# Fitting a helical minibinder to a Clavibacter MarR regulator

The site on this MarR family transcriptional regulator from Clavibacter posed a problem of mixed chemistry. Methionine, valine and tryptophan side chains offered greasy surface, but they lay among aspartates and arginines. A binder had to cover the former without burying the latter away from water or a polar partner.

Target sequence: MTDPHVLGRLIVGMSDVFDVMDAATIDAWDGLTGLQIQLLRVVATDMRVDRGSLAVWTRTSRAALVPSLAALLHRGVLAEETDGIGPHLVVAPAGRQLLAAVLVARAGWLREAASAVGPVADEEELRRTAELMEKLAATTTQGATGPDAS

Starting binder, 72 residues: PIDVAGLSKLEARMKLAKYQEFMKALAQQREAAEATEDPEEREENLELAQEDYEAFLRQNGPTVAALEKKLQ

Predicted starting complex, target first:
């Protein structure tokens, strides 16, 4: 069942699907650079983030982020808010619209791709696949998940 | 702030995994800082890594603890 050859095919297949989908839907990002897309995605997590967090996550210096972050703030994609803990970044209305448009474009691509594959890629199989991907993404490299992760 | 009580266990597990990925990135930042050859740069990098770690705990520590408790 866990034949190493099959795992390798799965790894390559997932990478190839994302590469093709991202290329086919890149226009939905409305001209954002790769770094700007990465920054928006980090802020779009539910994790509370500030400029230091962005630098850590992107493996980039704080100084190197400044032009990209400034562009996202200027476009209304991100906003900086301050509360009792301090300043942090949130997705602003234009950013929410952008993320929604990207999701629609990607879902459209995937629907057409699944249709081209045929009956093996029906709705039930896609649902099972989505559930598997969610479960895999919920694990950690240290195995520090709850009892249901074994 | 995330309402942890309203999450399913699967949702909580997915969210905790993201925090754990970031905690690994913080650990890697500290390891890279310790390996910096130039002493002045190493001290600056260690200070930055410590600041980022403490900011993460301040901003997200309570949420991580709540997620861990829900999933115990």
């Amino acid at each position: 069942m866990t034949d190493p050859h099959v795992l390798g095919r799965l790894i390559v297949g997932m990478s190839d699907v994302f590469d093709v989908m991202d290329a086919a839907t890149i226009d939905a990002w409305d001209g954002l650079t790769g770094l700007q897309i990465q920054l928006l995605r980090v802020v779009a997590t539910d994790m509370r983030v500030d400029r230091g967090s962005l630098a850590v996550w992107t493996r980039t210096s704080r100084a190197a982020l400044v032009p990209s972050l400034a562009a996202l703030l200027h476009r209304g994609v991100l906003a900086e808010e301050t509360d009792g803990i301090g300043p942090h970044l949130v997705v602003a209305p234009a950013g929410r619209q952008l993320l929604a448009a990207v999701l629609v474009a990607r879902a459209g691509w995937l629907r057409e791709a699944a249709s081209a594959v045929g009956p093996v890629a029906d709705e039930e199989e896609l649902r099972r696949t989505a559930e598997l991907m969610e479960k895999l993404a919920a694990t950690t490299t240290q195995g520090a998940t709850g009892p249901d992760a074994s | 702030p995330i309402d942890v009580a309203g999450l399913s266990k699967l949702e909580a597990r997915m969210k905790l995994a993201k925090y754990q990925e970031f905690m690994k990135a913080l650990a890697q930042q500290r390891e890279a800082a310790e390996a910096t050859e130039d002493p002045e740069e190493r001290e600056e990098n260690l200070e930055l890594a410590q600041e980022d770690y403490e900011a993460f705990l301040r901003q997200n520590g309570p949420t991580v603890a709540a997620l861990e408790k829900k999933l115990q």

All structures and binding effects here were computed, and would need experiments to confirm them. Each step made one or more swaps in the binder and was compared with the running best.

## Step 1: Position 59

Swapping glutamine 59 to tyrosine gave a poorer predicted binder. Gln59, in the binder's second helix, had hydrogen bonded to the target's Arg48 and Asp50. Tyrosine kept the Asp50 bond and reached the target's Ile85 and Pro87 backbone, but only leaned against Arg48. The ring may have suited this polar patch less well than an amide, despite its wider reach. Glutamine stayed.

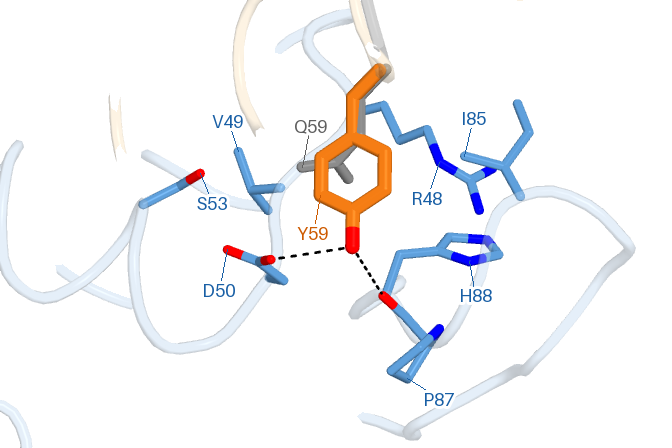
Glutamine 59 to tyrosine near the target's Arg48, Asp50, Ile85 and Pro87, with the old side chain gray, the new one orange and target residues blue. Only one of the repeated predictions is pictured each time, with dashes for its possible hydrogen bonds; the description keeps to bonds found in a majority of the models.

## Step 2: Positions 2, 29 and 48

Isoleucine 2 to glutamate, glutamine 29 to leucine and leucine 48 to histidine together came out far behind in the prediction and were dropped. The binder's Ile2 had rested against the target's Asp46, while its Gln29 and Leu48 had grazed the target's Val56 and Arg62, respectively. The variant could not be placed reliably on the target. Repulsion between the new glutamate and Asp46 was plausible, but no swap was tested alone.

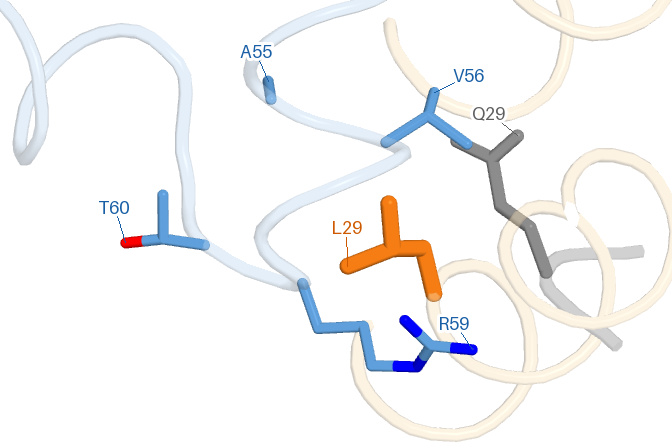
Glutamine 29 to leucine, with the target's Ala55, Val56, Arg59 and Thr60.

## Step 3: Position 72

Glutamine 72 to asparagine left predicted binding essentially unchanged. Neither amide, at the very end of the binder, made lasting contact with the target. The swap was not kept.

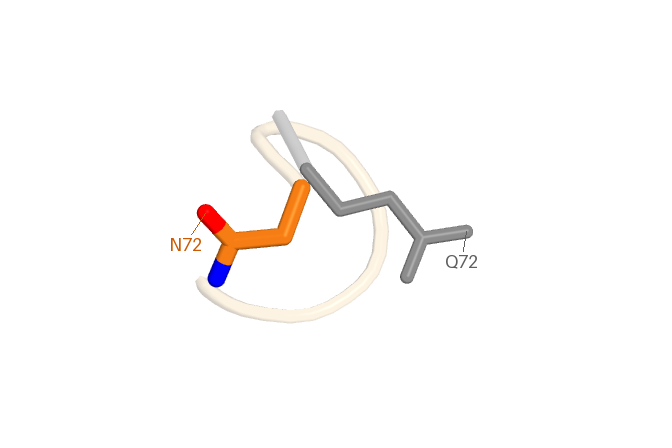
Glutamine 72 to asparagine, with no target residue close enough to draw.

## Step 4: Position 24

With lysine 24 to isoleucine, the predicted effect was neutral. Neither side chain engaged the target steadily from this spot in the binder's first helix. Elsewhere, the binder's Gln59 lost its hydrogen bond to the target's Arg48, at no evident cost. Lysine remained.

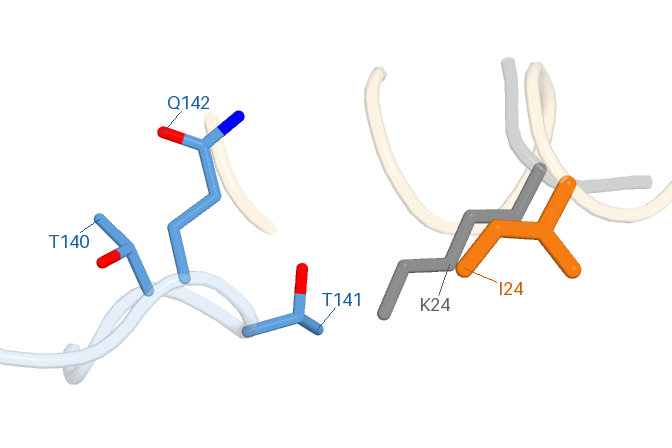
Lysine 24 to isoleucine, with the target's Thr140, Thr141 and Gln142.

## Step 5: Positions 9, 20 and 22

The combination of lysine 9 to histidine, glutamine 20 to leucine and phenylalanine 22 to isoleucine underperformed badly in silico and was discarded. In the binder's first helix, position 9 stayed off the interface and position 20 shifted from the target's Thr140 to Thr141. Phe22 had covered the target's Met47, Ser53, Val56 and Trp57, whereas isoleucine reached only Met47 and Trp57.

The binder's Leu10 gained contact with the target's Glu134, and its Gln59 again lost the Arg48 bond. A short, branched residue may have filled the hydrophobic patch poorly, though the other swaps could have contributed.

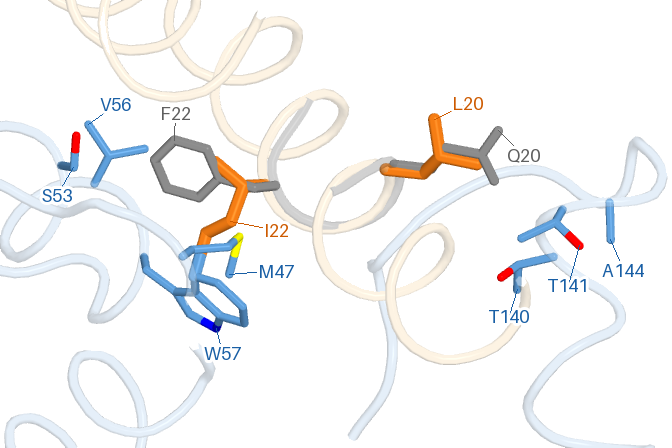
Phenylalanine 22 to isoleucine and glutamine 20 to leucine, with target residues including Met47, Ser53, Val56, Trp57, Thr140 and Thr141.

## Step 6: Position 22

Phenylalanine 22 to methionine came out ahead in the prediction and became the running best. Methionine gave up the target's Val56 but held its Met47, Ser53 and Trp57. Other contacts appeared too: the binder's Lys18 and Phe56 met the target's Met47, and the binder's Asp52 met the target's Gly52.

Methionine is hydrophobic yet unbranched and flexible, so it may have let both helices settle more snugly than the rigid ring did. Unlike isoleucine, it still reached Ser53.

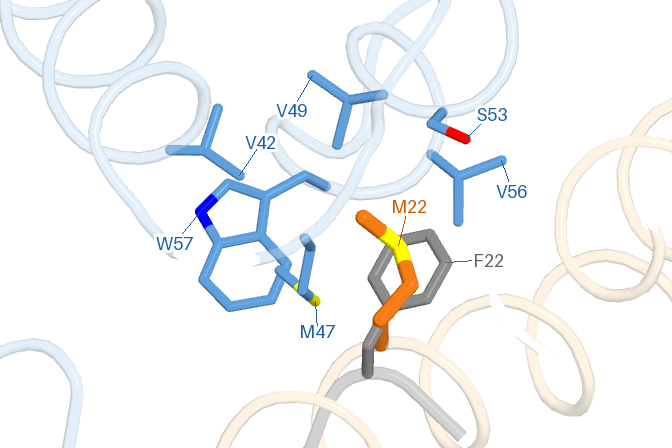
Phenylalanine 22 to methionine among the target's Met47, Ser53, Val56 and Trp57.

## Step 7: Position 20

Predicted binding held level after glutamine 20 to arginine. In the running best, the binder's Gln20 no longer had a steady partner, and the longer arginine only brushed the target's Thr140 and Gln142. Such glancing contact apparently added little, and the swap was set aside.

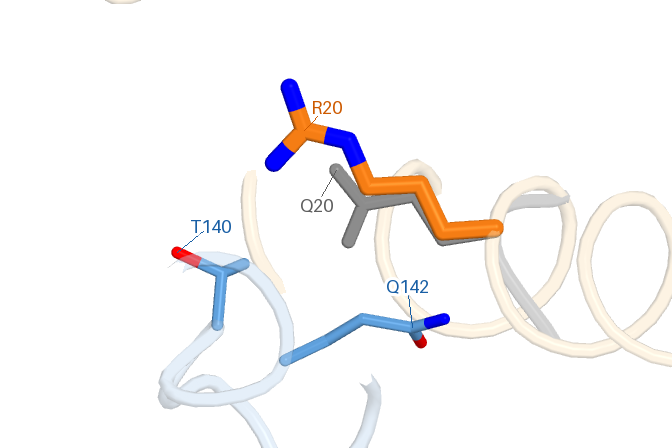
Glutamine 20 to arginine beside the target's Thr140 and Gln142.

## Step 8: Position 25

Alanine 25 to leucine performed about as well in silico as the running best. Alanine, in the binder's first helix, had skimmed the target's Val56, while leucine lay against the target's Trp57. The binder's Met22 gained contact with Val56, but its Gln28 lost a hydrogen bond to the target's Arg59. The hydrophobic gain and polar loss may have cancelled, and alanine stayed.

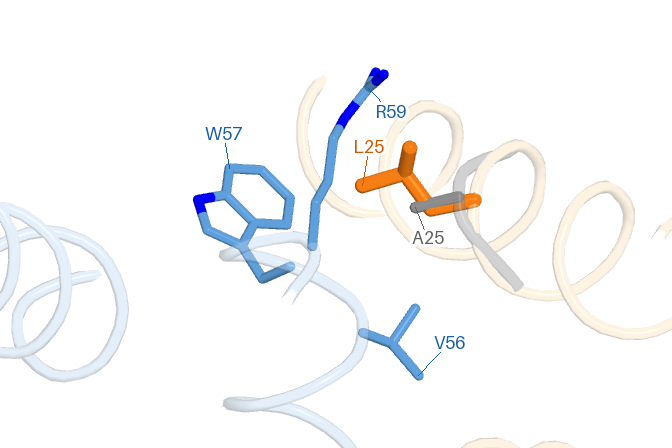
Alanine 25 to leucine near the target's Val56, Trp57 and Arg59.

## Step 9: Positions 14, 21 and 59

Methionine 14 to arginine, glutamate 21 to alanine and glutamine 59 to asparagine had no appreciable predicted effect as a group, and were not retained. The binder's Arg14 kept contact with the target's Ala138 and added a salt bridge to its Glu134. Alanine touched the target's Trp57, as glutamate had.

In the running best, the binder's Gln59 had been reaching the target's Asp50, Ile85 and Pro87 while lying against Arg48. Asparagine engaged only Arg48, now with a hydrogen bond. The binder's Lys18 and Phe56 lost the target's Thr45 and Met47, respectively, so losses may have masked any gains.

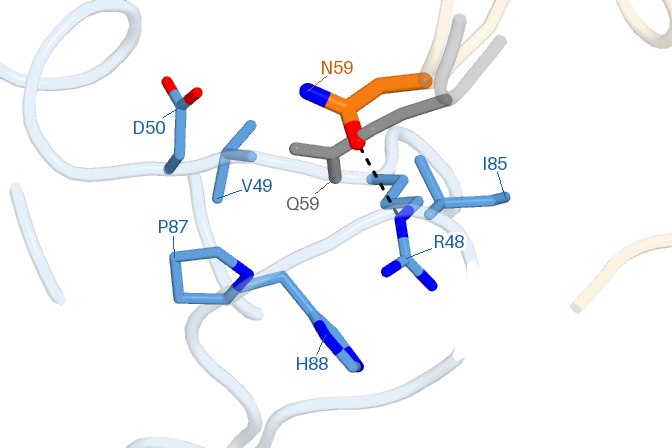
Glutamine 59 to asparagine, with the target's Arg48, Asp50, Ile85 and Pro87.

## Step 10: Positions 20, 23 and 59

Glutamine 20 to arginine, methionine 23 to glutamate and glutamine 59 to asparagine produced a better predicted binder, and all were carried forward in the new running best. The binder's Arg20 now lay along the target's Thr141 and Thr145, where glutamine had found no steady hold. Asn59 again traded the wider contacts for a hydrogen bond to the target's Arg48. The binder's position 23 stayed off the interface, and its Phe56 lost the target's Met47.

Arginine alone had been neutral, as had asparagine in different company. The benefit may have needed the combination, or come indirectly from replacing a greasy methionine with a charged residue, but no swap could be credited individually.

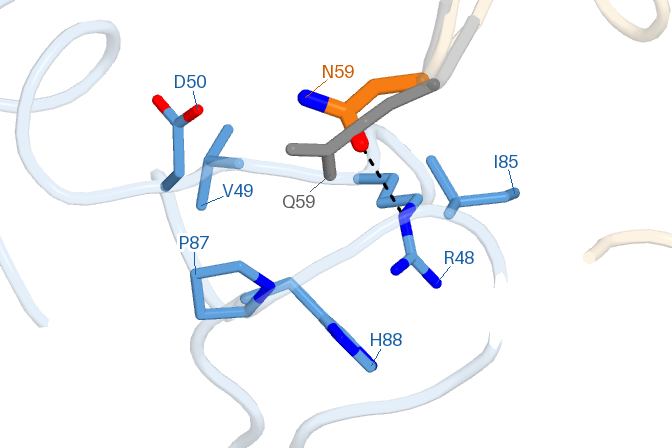
Glutamine 59 to asparagine beside the target's Arg48, Val49, Asp50 and Ile85.

## Step 11: Position 19

Tyrosine 19 to histidine made little difference to the prediction. Both rings, on the binder's first helix, touched the target's Met47, but histidine lacked tyrosine's hydrogen bond to the target's Asp46 backbone. The binder's Lys18 picked up the target's Trp57, while its Arg13 lost the target's Ala138. The hydrogen bond seemed dispensable here, though tyrosine was kept.

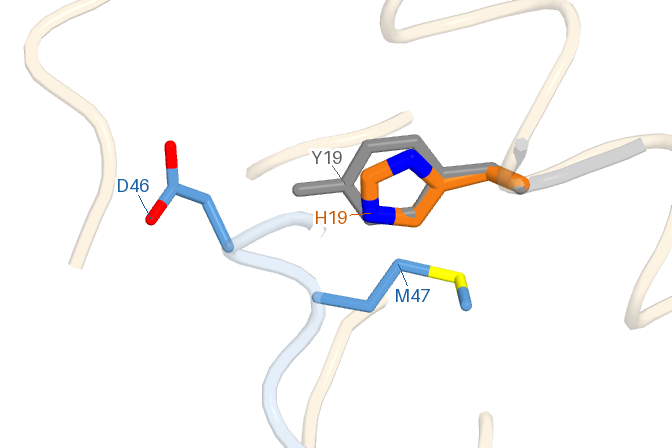
Tyrosine 19 to histidine next to the target's Asp46 and Met47.

## Step 12: Position 2

After isoleucine 2 to leucine, predicted binding was much the same. Both isomers rested against the target's Asp46 from the binder's N-terminal loop, suggesting that exact shape mattered little. Isoleucine remained.

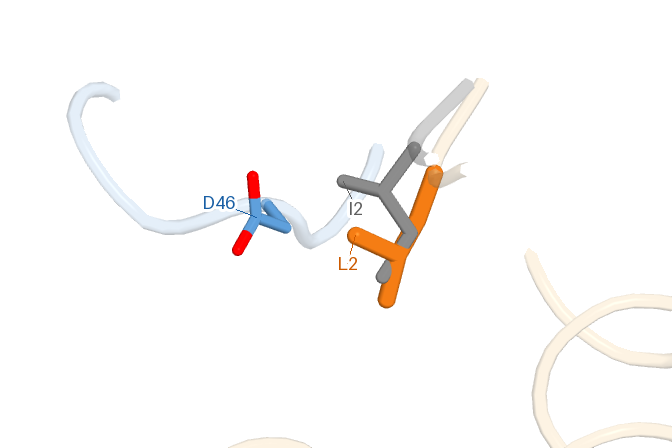
Isoleucine 2 to leucine beside the target's Asp46.

## Step 13: Position 59

The predicted effect of asparagine 59 to tyrosine was negative, so asparagine stayed. As in step 1, tyrosine touched the target's Arg48 and Ile85 and hydrogen bonded to its Asp50 and Pro87 backbone, but gave up the bond to Arg48. That loss was probably not the whole explanation, since it had been harmless in step 4. Tyrosine had now trailed both amides, perhaps because of its bulk and rigidity.

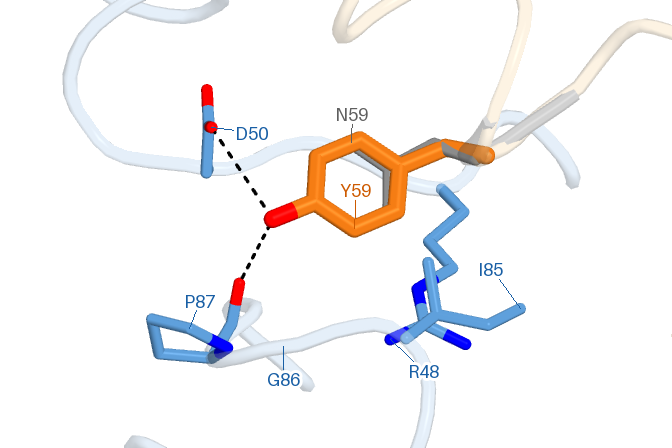
Asparagine 59 to tyrosine near the target's Arg48, Asp50, Ile85 and Pro87.

## Step 14: Position 68

Glutamate 68 to aspartate tied, roughly, in the prediction. The charge was preserved, and neither residue held the target from this position late in the binder's second helix. The swap was not adopted.

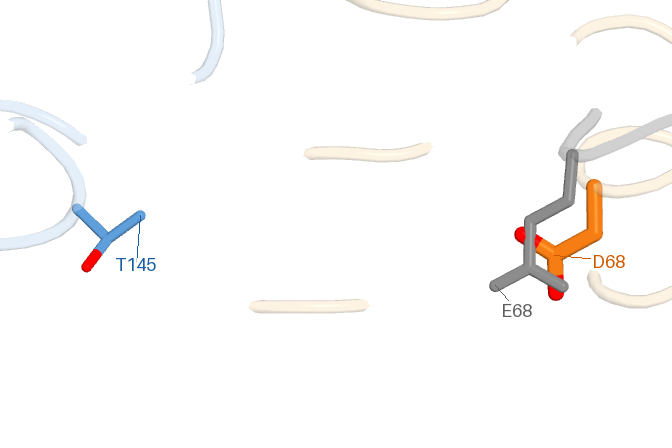
Glutamate 68 to aspartate, with the target's Thr145.

## Step 15: Positions 13, 20 and 26

Predicted binding was far weaker with arginine 13 to isoleucine, arginine 20 to threonine and leucine 26 to tryptophan, and the set was dropped. Along the binder's first helix, the original residues had met the target's Ala138, its Thr141 and Thr145, and its Val56, respectively. No dependable binding arrangement emerged for the variant. Shortening both arginines could have removed support, or tryptophan could have crowded Val56, but the cause remained unresolved.

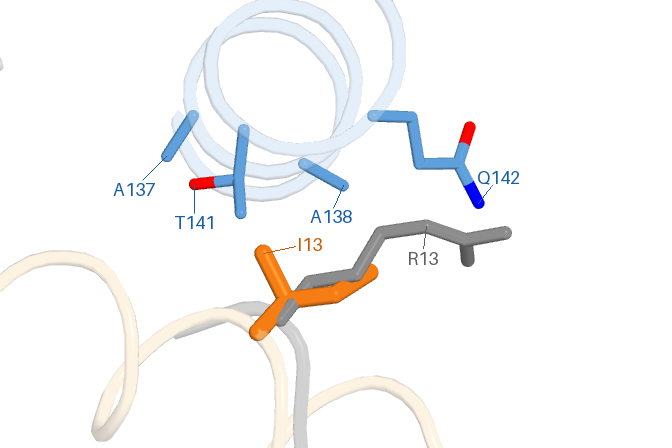
Arginine 13 to isoleucine, with the target's Ala137, Ala138, Thr141 and Gln142.

## Step 16: Positions 14, 20 and 59

Methionine 14 to leucine, arginine 20 to lysine and asparagine 59 to lysine made a much poorer predicted binder and were rejected. The binder's position 14 moved from the target's Glu134 to Ala137 and Ala138, and Lys20 lost arginine's hold on the target's Thr141 and Thr145.

The binder's Lys59 touched the target's Ile85 and formed a salt bridge with Asp50, but it also lay against the positively charged Arg48 without asparagine's hydrogen bond. Repulsion there may have contributed, although the swaps could not be separated.

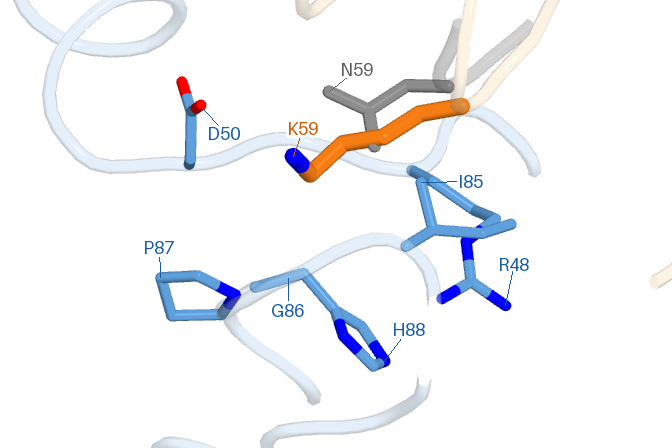
Asparagine 59 to lysine among the target's Arg48, Asp50 and Ile85.

## What the predictions favored

The overall best was the step 10 design, carrying Arg20, Met22, Glu23 and Asn59. It far outperformed the start in silico, with a confidently modelled interface.

Final sequence: PIDVAGLSKLEARMKLAKYREMEKALAQQREAAEATEDPEEREENLELAQEDYEAFLRNNGPTVAALEKKLQ

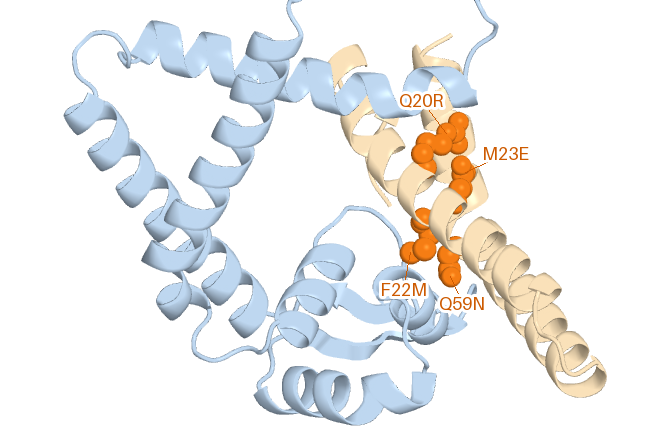
The final complex, with the target pale blue, the binder pale orange and side chains that differ from the start as orange spheres.

The predictions favored a flexible hydrophobic residue at binder position 22, against the target's Met47, Ser53 and Trp57. Methionine there was the only swap to help on its own. The binder's Tyr19 and Leu26 extended that cover over the target's Met47 and Val56.

Polar contacts surrounded it. The binder's Lys15 and Asp52 formed salt bridges with the target's Asp46 and Arg62, its Gln28 bonded to the target's Arg59, and its Asn59 and Asn60 held the target's Arg48. Along the target's C-terminal helix lay the binder's Leu10, Arg13, Met14 and Arg20, the last favored only in combination.

At binder position 59, the predictions favored an amide and argued against tyrosine. Lysine there, isoleucine at 22, glutamate at 2 and tryptophan at 26 deserved caution, though each appeared only within a losing group. Single swaps away from the interface changed little, and an extra contact or salt bridge was no guarantee of stronger predicted binding.